Interviewer: One target arginine stands out at this site, paired with two acidic side chains of an 85-residue minibinder. The target is an abortive infection bacteriophage resistance protein from Staphylococcus.

Target sequence: MDQLWVLVNYLTIGNIYYFYKALDNDLADDIAKVFKDRYKRSRNRHISLNKKDLTTLIHFIKTYRNVCAHEERLFDLQIGPPNISKYINAYNRENRINVTSDELSKGDMFCLLFVLRFYLSKEEYLNLIRDTEEIIKEHKPDFSEENYRYIYIKTGLHKIKFNKLYL

Starting binder: HRPFSFLRRIIDRIERALKRLLYRGILQYAAEARDDDDDEESRRRRRRFKRILRQAYSEVESSGGSPDFTEDDFEDAFDEVARRA

How are its mutants judged?

Designer: Every statement about binding comes from a prediction, with structures and outcomes computed rather than measured. Each mutant is compared with the working design, the best so far, and only an improvement replaces it. Mutations are always in the binder, and their contact partners belong to the target.

Interviewer: What happens with Pro3→Trp, Arg20→Glu, Phe49→Asp and Asp76→His?

Designer: Predicted affinity is lower. In the binder's opening loop, Trp3 trades target Asn147 and Tyr148 for Phe75, Phe143 and Ile151, while binder Phe4 loses some packing. In helix 2, Asp49 puts a charge against target Leu27. Either change could be costly.

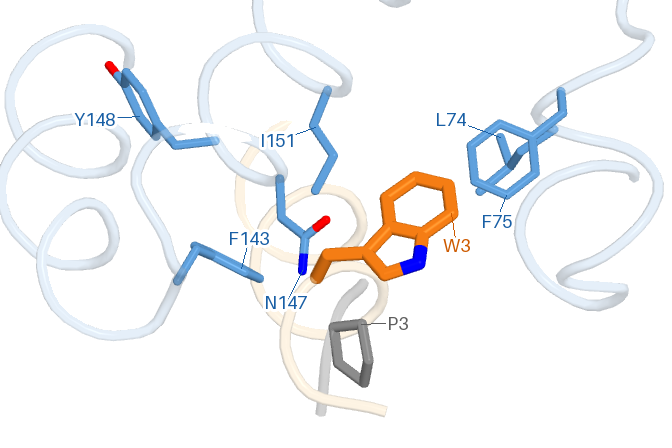
Pro3→Trp near target Phe75, Phe143 and Tyr148, with the old side chain gray, the new orange and target residues blue. Here and below, any dashes link polar atoms that lie close in one sampled model; only those that persist from model to model count as bonds in the text.

Interviewer: And Tyr23→Phe, Arg48→His and Phe69→Tyr?

Designer: Predicted affinity is about the same. Position 23, in helix 1, shifts from target Leu4 and Trp5 to Val8, Leu11 and Ile16, while His48 and Tyr69 have no lasting partners. Gains and losses may cancel.

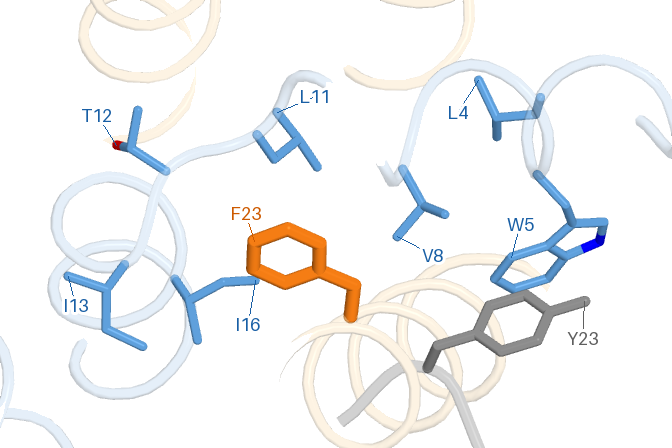
Tyr23→Phe with target Leu4, Trp5, Val8, Leu11 and Ile16.

Interviewer: What about Ile11→Glu, Gly25→Asp and Ala77→Leu?

Designer: Predicted affinity is far lower, and the binder cannot be placed reliably. In the working design, Ile11 of helix 1 nestles among target Tyr64, Arg65, Cys68 and Met109. Burying a carboxylate there is plausibly expensive, though the other mutations may contribute.

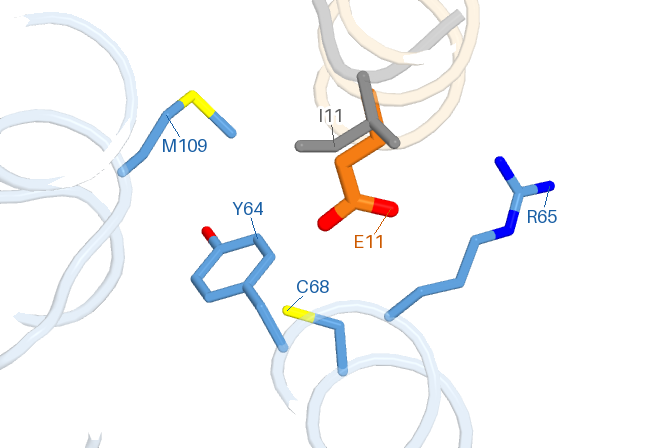
Ile11→Glu with target Tyr64, Arg65, Cys68 and Met109.

Interviewer: How do Leu21→Arg, Gly25→Ala and Ala56→Met fare?

Designer: This mutant has higher predicted affinity and becomes the working design. In helix 1, Arg21 keeps leucine's contacts with target Phe35 and Leu120 and adds a salt bridge to Glu124, despite the nearby positive Arg38. Ala25 rests against target Val34 and Phe35. From helix 2, Met56 reaches beyond target Phe19 to Leu7, Val8 and Leu11. Fuller packing and the charge pair may both help.

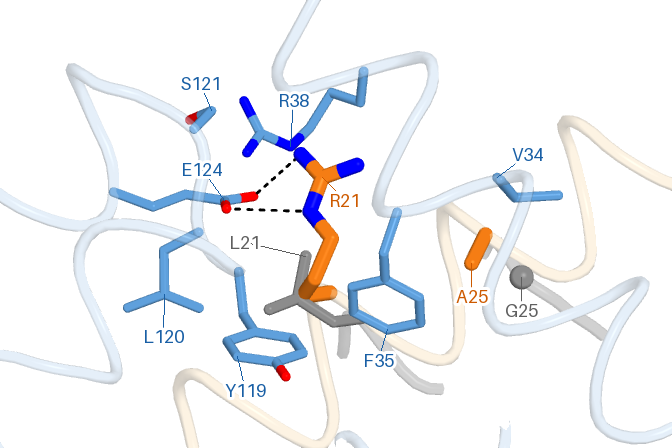
Leu21→Arg and Gly25→Ala with target Val34, Phe35, Arg38 and Glu124.

Interviewer: What comes of Phe6→Leu, Arg9→His, Ser66→Val and Phe74→Met?

Designer: Predicted affinity hardly moves. Leu6 keeps target His139 and Phe143 within a smaller patch, and His9 loses the salt bridge to Glu138. Val66 gains a backbone hydrogen bond to target Tyr10, and Met74 adds Gln3 and Leu4, perhaps compensating.

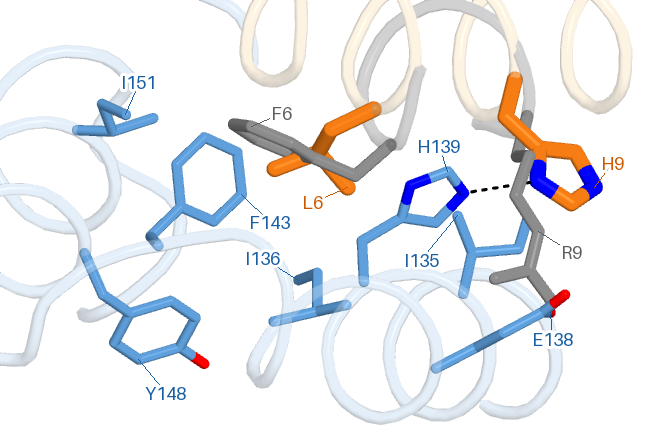
Phe6→Leu and Arg9→His with target Ile135, Glu138, His139 and Phe143.

Interviewer: And Phe4→Ser, Gln28→Met and Phe69→Ile?

Designer: They lower predicted affinity. Phe4 lies against target Val67, Glu71, Leu74 and Ile151, whereas serine keeps only Glu71. Its new hydrogen bond there probably cannot replace the ring's buried surface. Met28 also loses target Val34, and Ile69 changes partners, so the cause is uncertain.

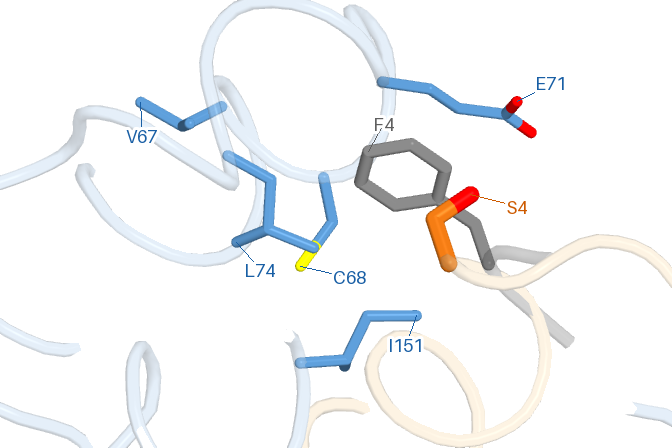
Phe4→Ser with target Val67, Glu71, Leu74 and Ile151.

Interviewer: What about Phe4→Glu, Arg9→Tyr and Val60→Met?

Designer: Again predicted affinity is lower. Glu4 retains packing only with target Leu74 and brings its negative charge near Glu71. Tyr9 gives up the salt bridge to target Glu138, while Met60 keeps valine's partners. Both replacements of Phe4 suggest that a nonpolar side chain suits this spot.

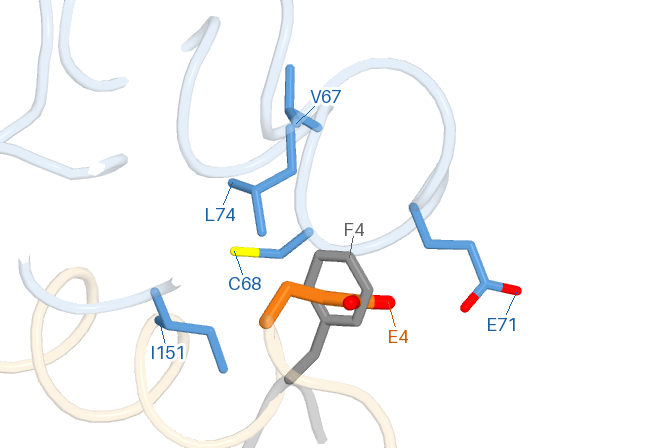
Phe4→Glu with target Val67, Glu71 and Leu74.

Interviewer: How about Pro3→Gly, Lys19→Arg, Gln55→Gly and Glu59→Thr?

Designer: Predicted affinity is essentially unchanged. Arg19 keeps lysine's hydrogen bond to the backbone of target Leu11 but loses the one to Asn9. Positions 55 and 59 let go of the surface around target Phe19. The contacts don't explain why this costs so little.

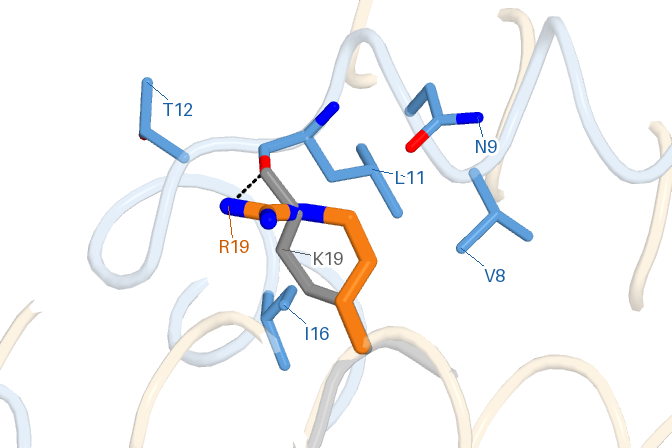
Lys19→Arg with target Asn9, Leu11 and Ile16.

Interviewer: What do Ile11→Pro, Lys19→Gln, Arg24→Asn and Tyr29→Leu do?

Designer: Predicted affinity is higher, so all four enter the working design. Leu29 gives up tyrosine's hydrogen bond to target Asp30 but adds nonpolar contact with Ile31 and Val34. Pro11 sits against target Arg65 and Cys68, near the start of helix 1, where proline is more easily accommodated. Gln19 still bonds to target Leu11, while Asn24 loses a salt bridge to Glu124. No single mutation can take the credit.

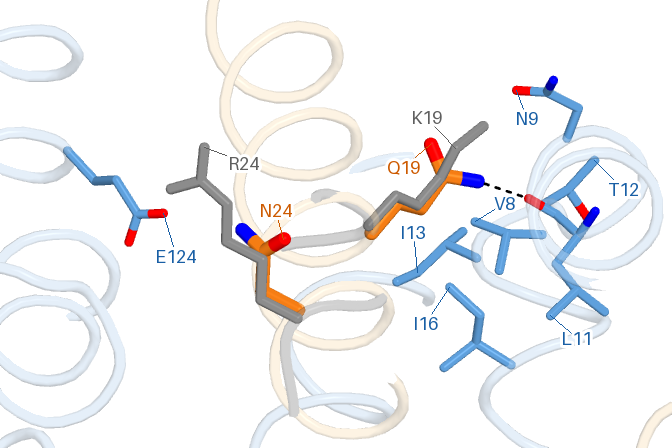
Lys19→Gln and Arg24→Asn with target Asn9, Leu11 and Glu124.

Interviewer: And Phe6→Leu, Leu18→Glu and Tyr23→Phe?

Designer: The result is far lower predicted affinity, with no trustworthy bound arrangement. Leu18, in helix 1, touches target Phe35 in the working design. Placing a charge there is the likeliest problem, since the other two mutations each appear in an earlier neutral mutant.

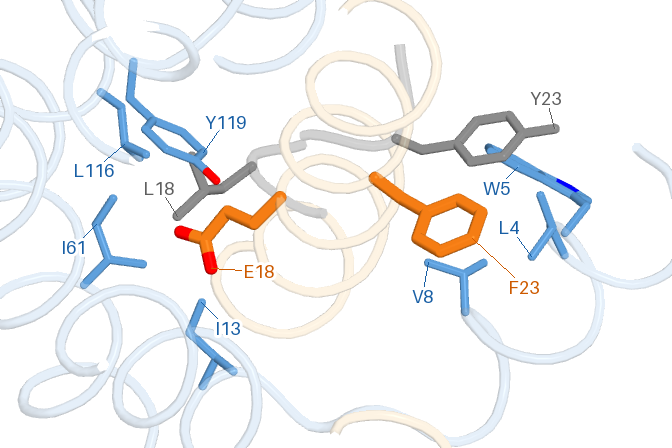
Leu18→Glu and Tyr23→Phe with target Leu4, Trp5, Ile61 and Tyr119.

Interviewer: What about Leu7→Ser, Ile10→Phe and Leu18→Ala?

Designer: These give higher predicted affinity and are carried forward. Phe10 keeps target Met109 and Thr132, exchanging Ile135 and Ile136 for Leu112. Ala18 meets target Tyr119 and forms a backbone hydrogen bond with it, while Ser7 loses Thr155. Smaller side chains may let helix 1 settle differently around the new ring. Position 18 apparently tolerates lost bulk better than added negative charge.

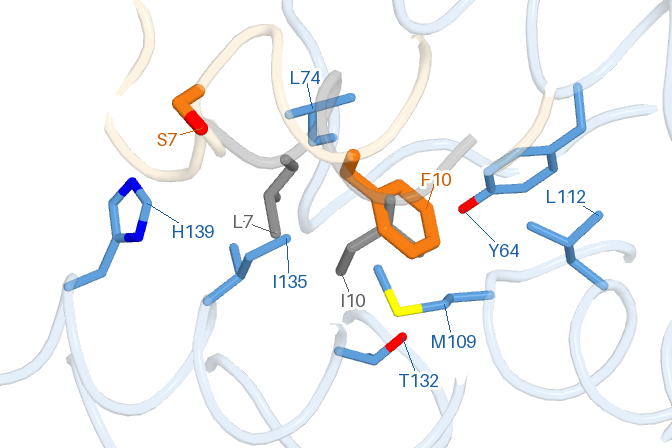
Ile10→Phe and Leu7→Ser with target Leu74, Met109, Leu112 and Thr132.

Interviewer: How do Ile26→Val, Arg48→Val and Gln55→Gly fare?

Designer: Predicted affinity is much lower. In this working design, Arg48 of helix 2 forms salt bridges with target Asp26 and Asp30; valine keeps only the contact with Leu27. Gly55 loses target Phe19 and Leu23, and Val26 loses Leu4. Removing charge pairs and packing together may explain the large drop.

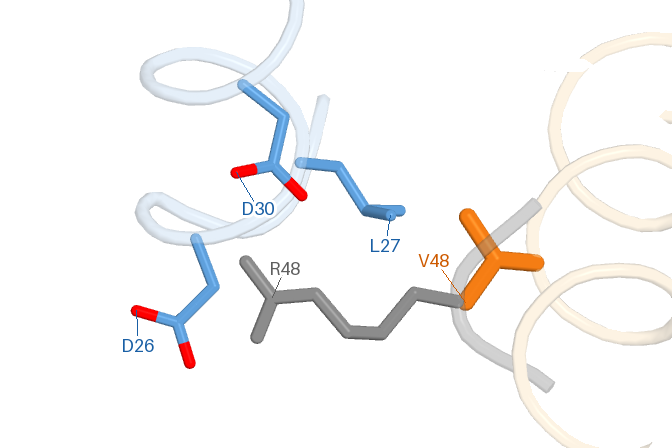
Arg48→Val with target Asp26, Leu27 and Asp30.

Interviewer: And Arg13→Leu, Gln28→Asp and Arg48→Val?

Designer: Here too predicted affinity is lower, though less severely. Val48 again forfeits its acidic partners, and Leu13 swaps a salt bridge with target Asp131 for wider packing. Asp28 gains salt bridges to target Arg38 and Arg41, possibly softening the loss. The shared mutation points to binder Arg48 without isolating it.

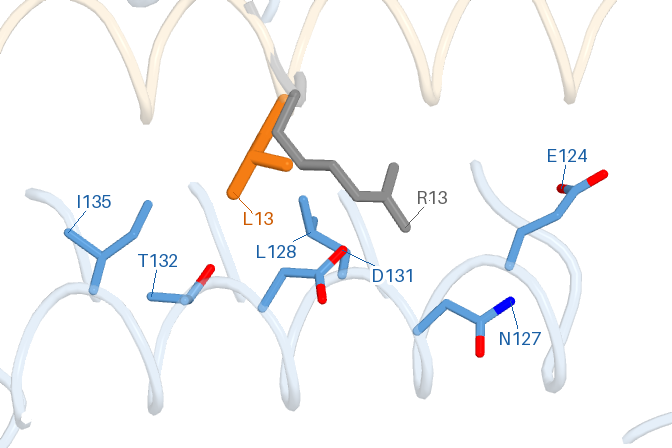
Arg13→Leu with target Leu128, Asp131 and Ile135.

Interviewer: What happens with Pro3→Arg, Phe69→Ile and Phe74→Met?

Designer: Predicted affinity stays about level. Position 3 has little contact either way. Ile69 largely withdraws from target Gln3, Val6 and Leu7, and Met74, in helix 3, retains only Leu7. Those two rings seem to contribute less than their contacts suggest.

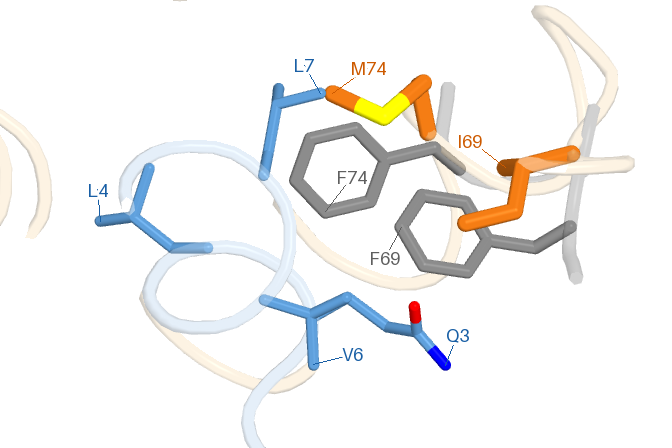
Phe74→Met and Phe69→Ile with target Gln3, Leu4, Val6 and Leu7.

Interviewer: What about Asn24→Gln, Ile26→Val and Leu27→Met?

Designer: There is little change in predicted affinity. Position 24 only grazes the target before and after. Val26 keeps target Leu4 this time, and Met27 joins it, so these conservative helix 1 mutations largely preserve the packing.

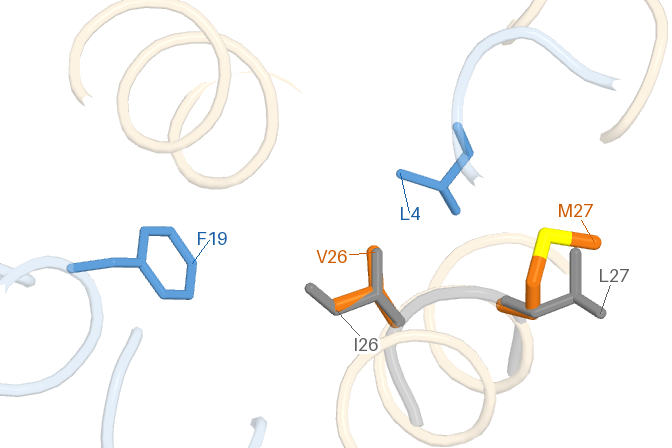
Ile26→Val and Leu27→Met with target Leu4 and Phe19.

Interviewer: And Phe6→Leu, Glu59→Gln and Pro67→Ser?

Designer: Predicted affinity holds roughly steady. Leu6 keeps target Leu74, Ile135 and His139 but loses Phe75, Met109 and Ile136. Gln59 retains glutamate's partners, suggesting that the charge is dispensable. Ser67 releases target Tyr10, which binder Ser66 and Phe69 now lie against.

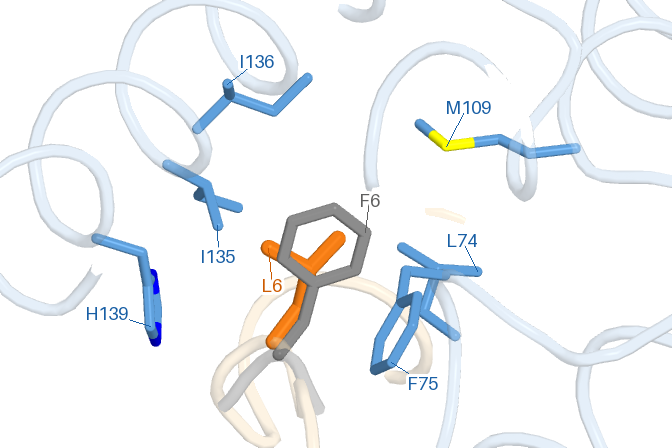
Phe6→Leu with target Leu74, Phe75, Ile135 and His139.

Interviewer: Which design is best overall?

Designer: The one carrying Leu7→Ser, Ile10→Phe, Ile11→Pro, Leu18→Ala, Lys19→Gln, Leu21→Arg, Arg24→Asn, Gly25→Ala, Tyr29→Leu and Ala56→Met. Its predicted affinity is far higher than the starting binder's, and its interface is modelled with confidence.

Final sequence: HRPFSFSRRFPDRIERAAQRRLYNAILQLAAEARDDDDDEESRRRRRRFKRILRQMYSEVESSGGSPDFTEDDFEDAFDEVARRA

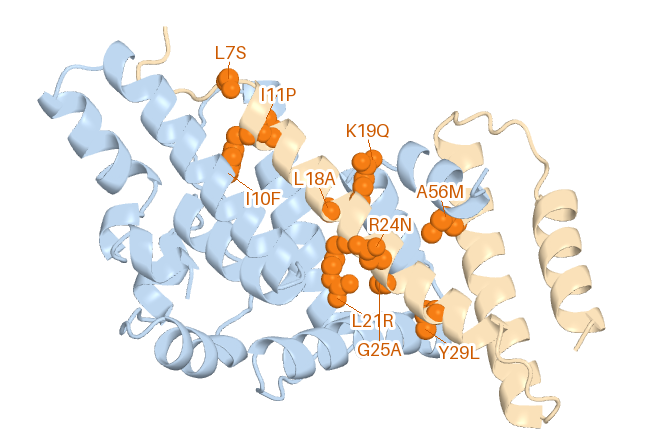
The final complex, with the target pale blue, the binder pale orange and side chains that differ from the start as orange spheres.

Interviewer: So what does this target want from a binder?

Designer: The mutations come in groups, so individual preferences are inferences. The predictions favor a closely fitting helix 1, with an aromatic ring at position 10 against target Met109 and Leu112, proline at 11, small nonpolar residues at 18 and 25, and leucine at 29 beside target Ile31 and Val34. Arginine suits position 21, where its long chain lies along target Phe35 and Leu120 near Glu124.

On helix 2, they favor methionine at 56 for the hydrophobic patch around target Leu11 and Phe19, and arginine at 48 facing target Asp26 and Asp30. In the opening loop, phenylalanine is favored at 4, while 6 accepts phenylalanine or leucine. Binder Asp12 and Glu15 pair with the target's prominent Arg65 in both the starting and final models, though no mutant tests them.

Above all, the predictions favor keeping acidic side chains away from binder positions 11 and 18. They also argue against making position 4 polar or stripping the positive charge from position 48.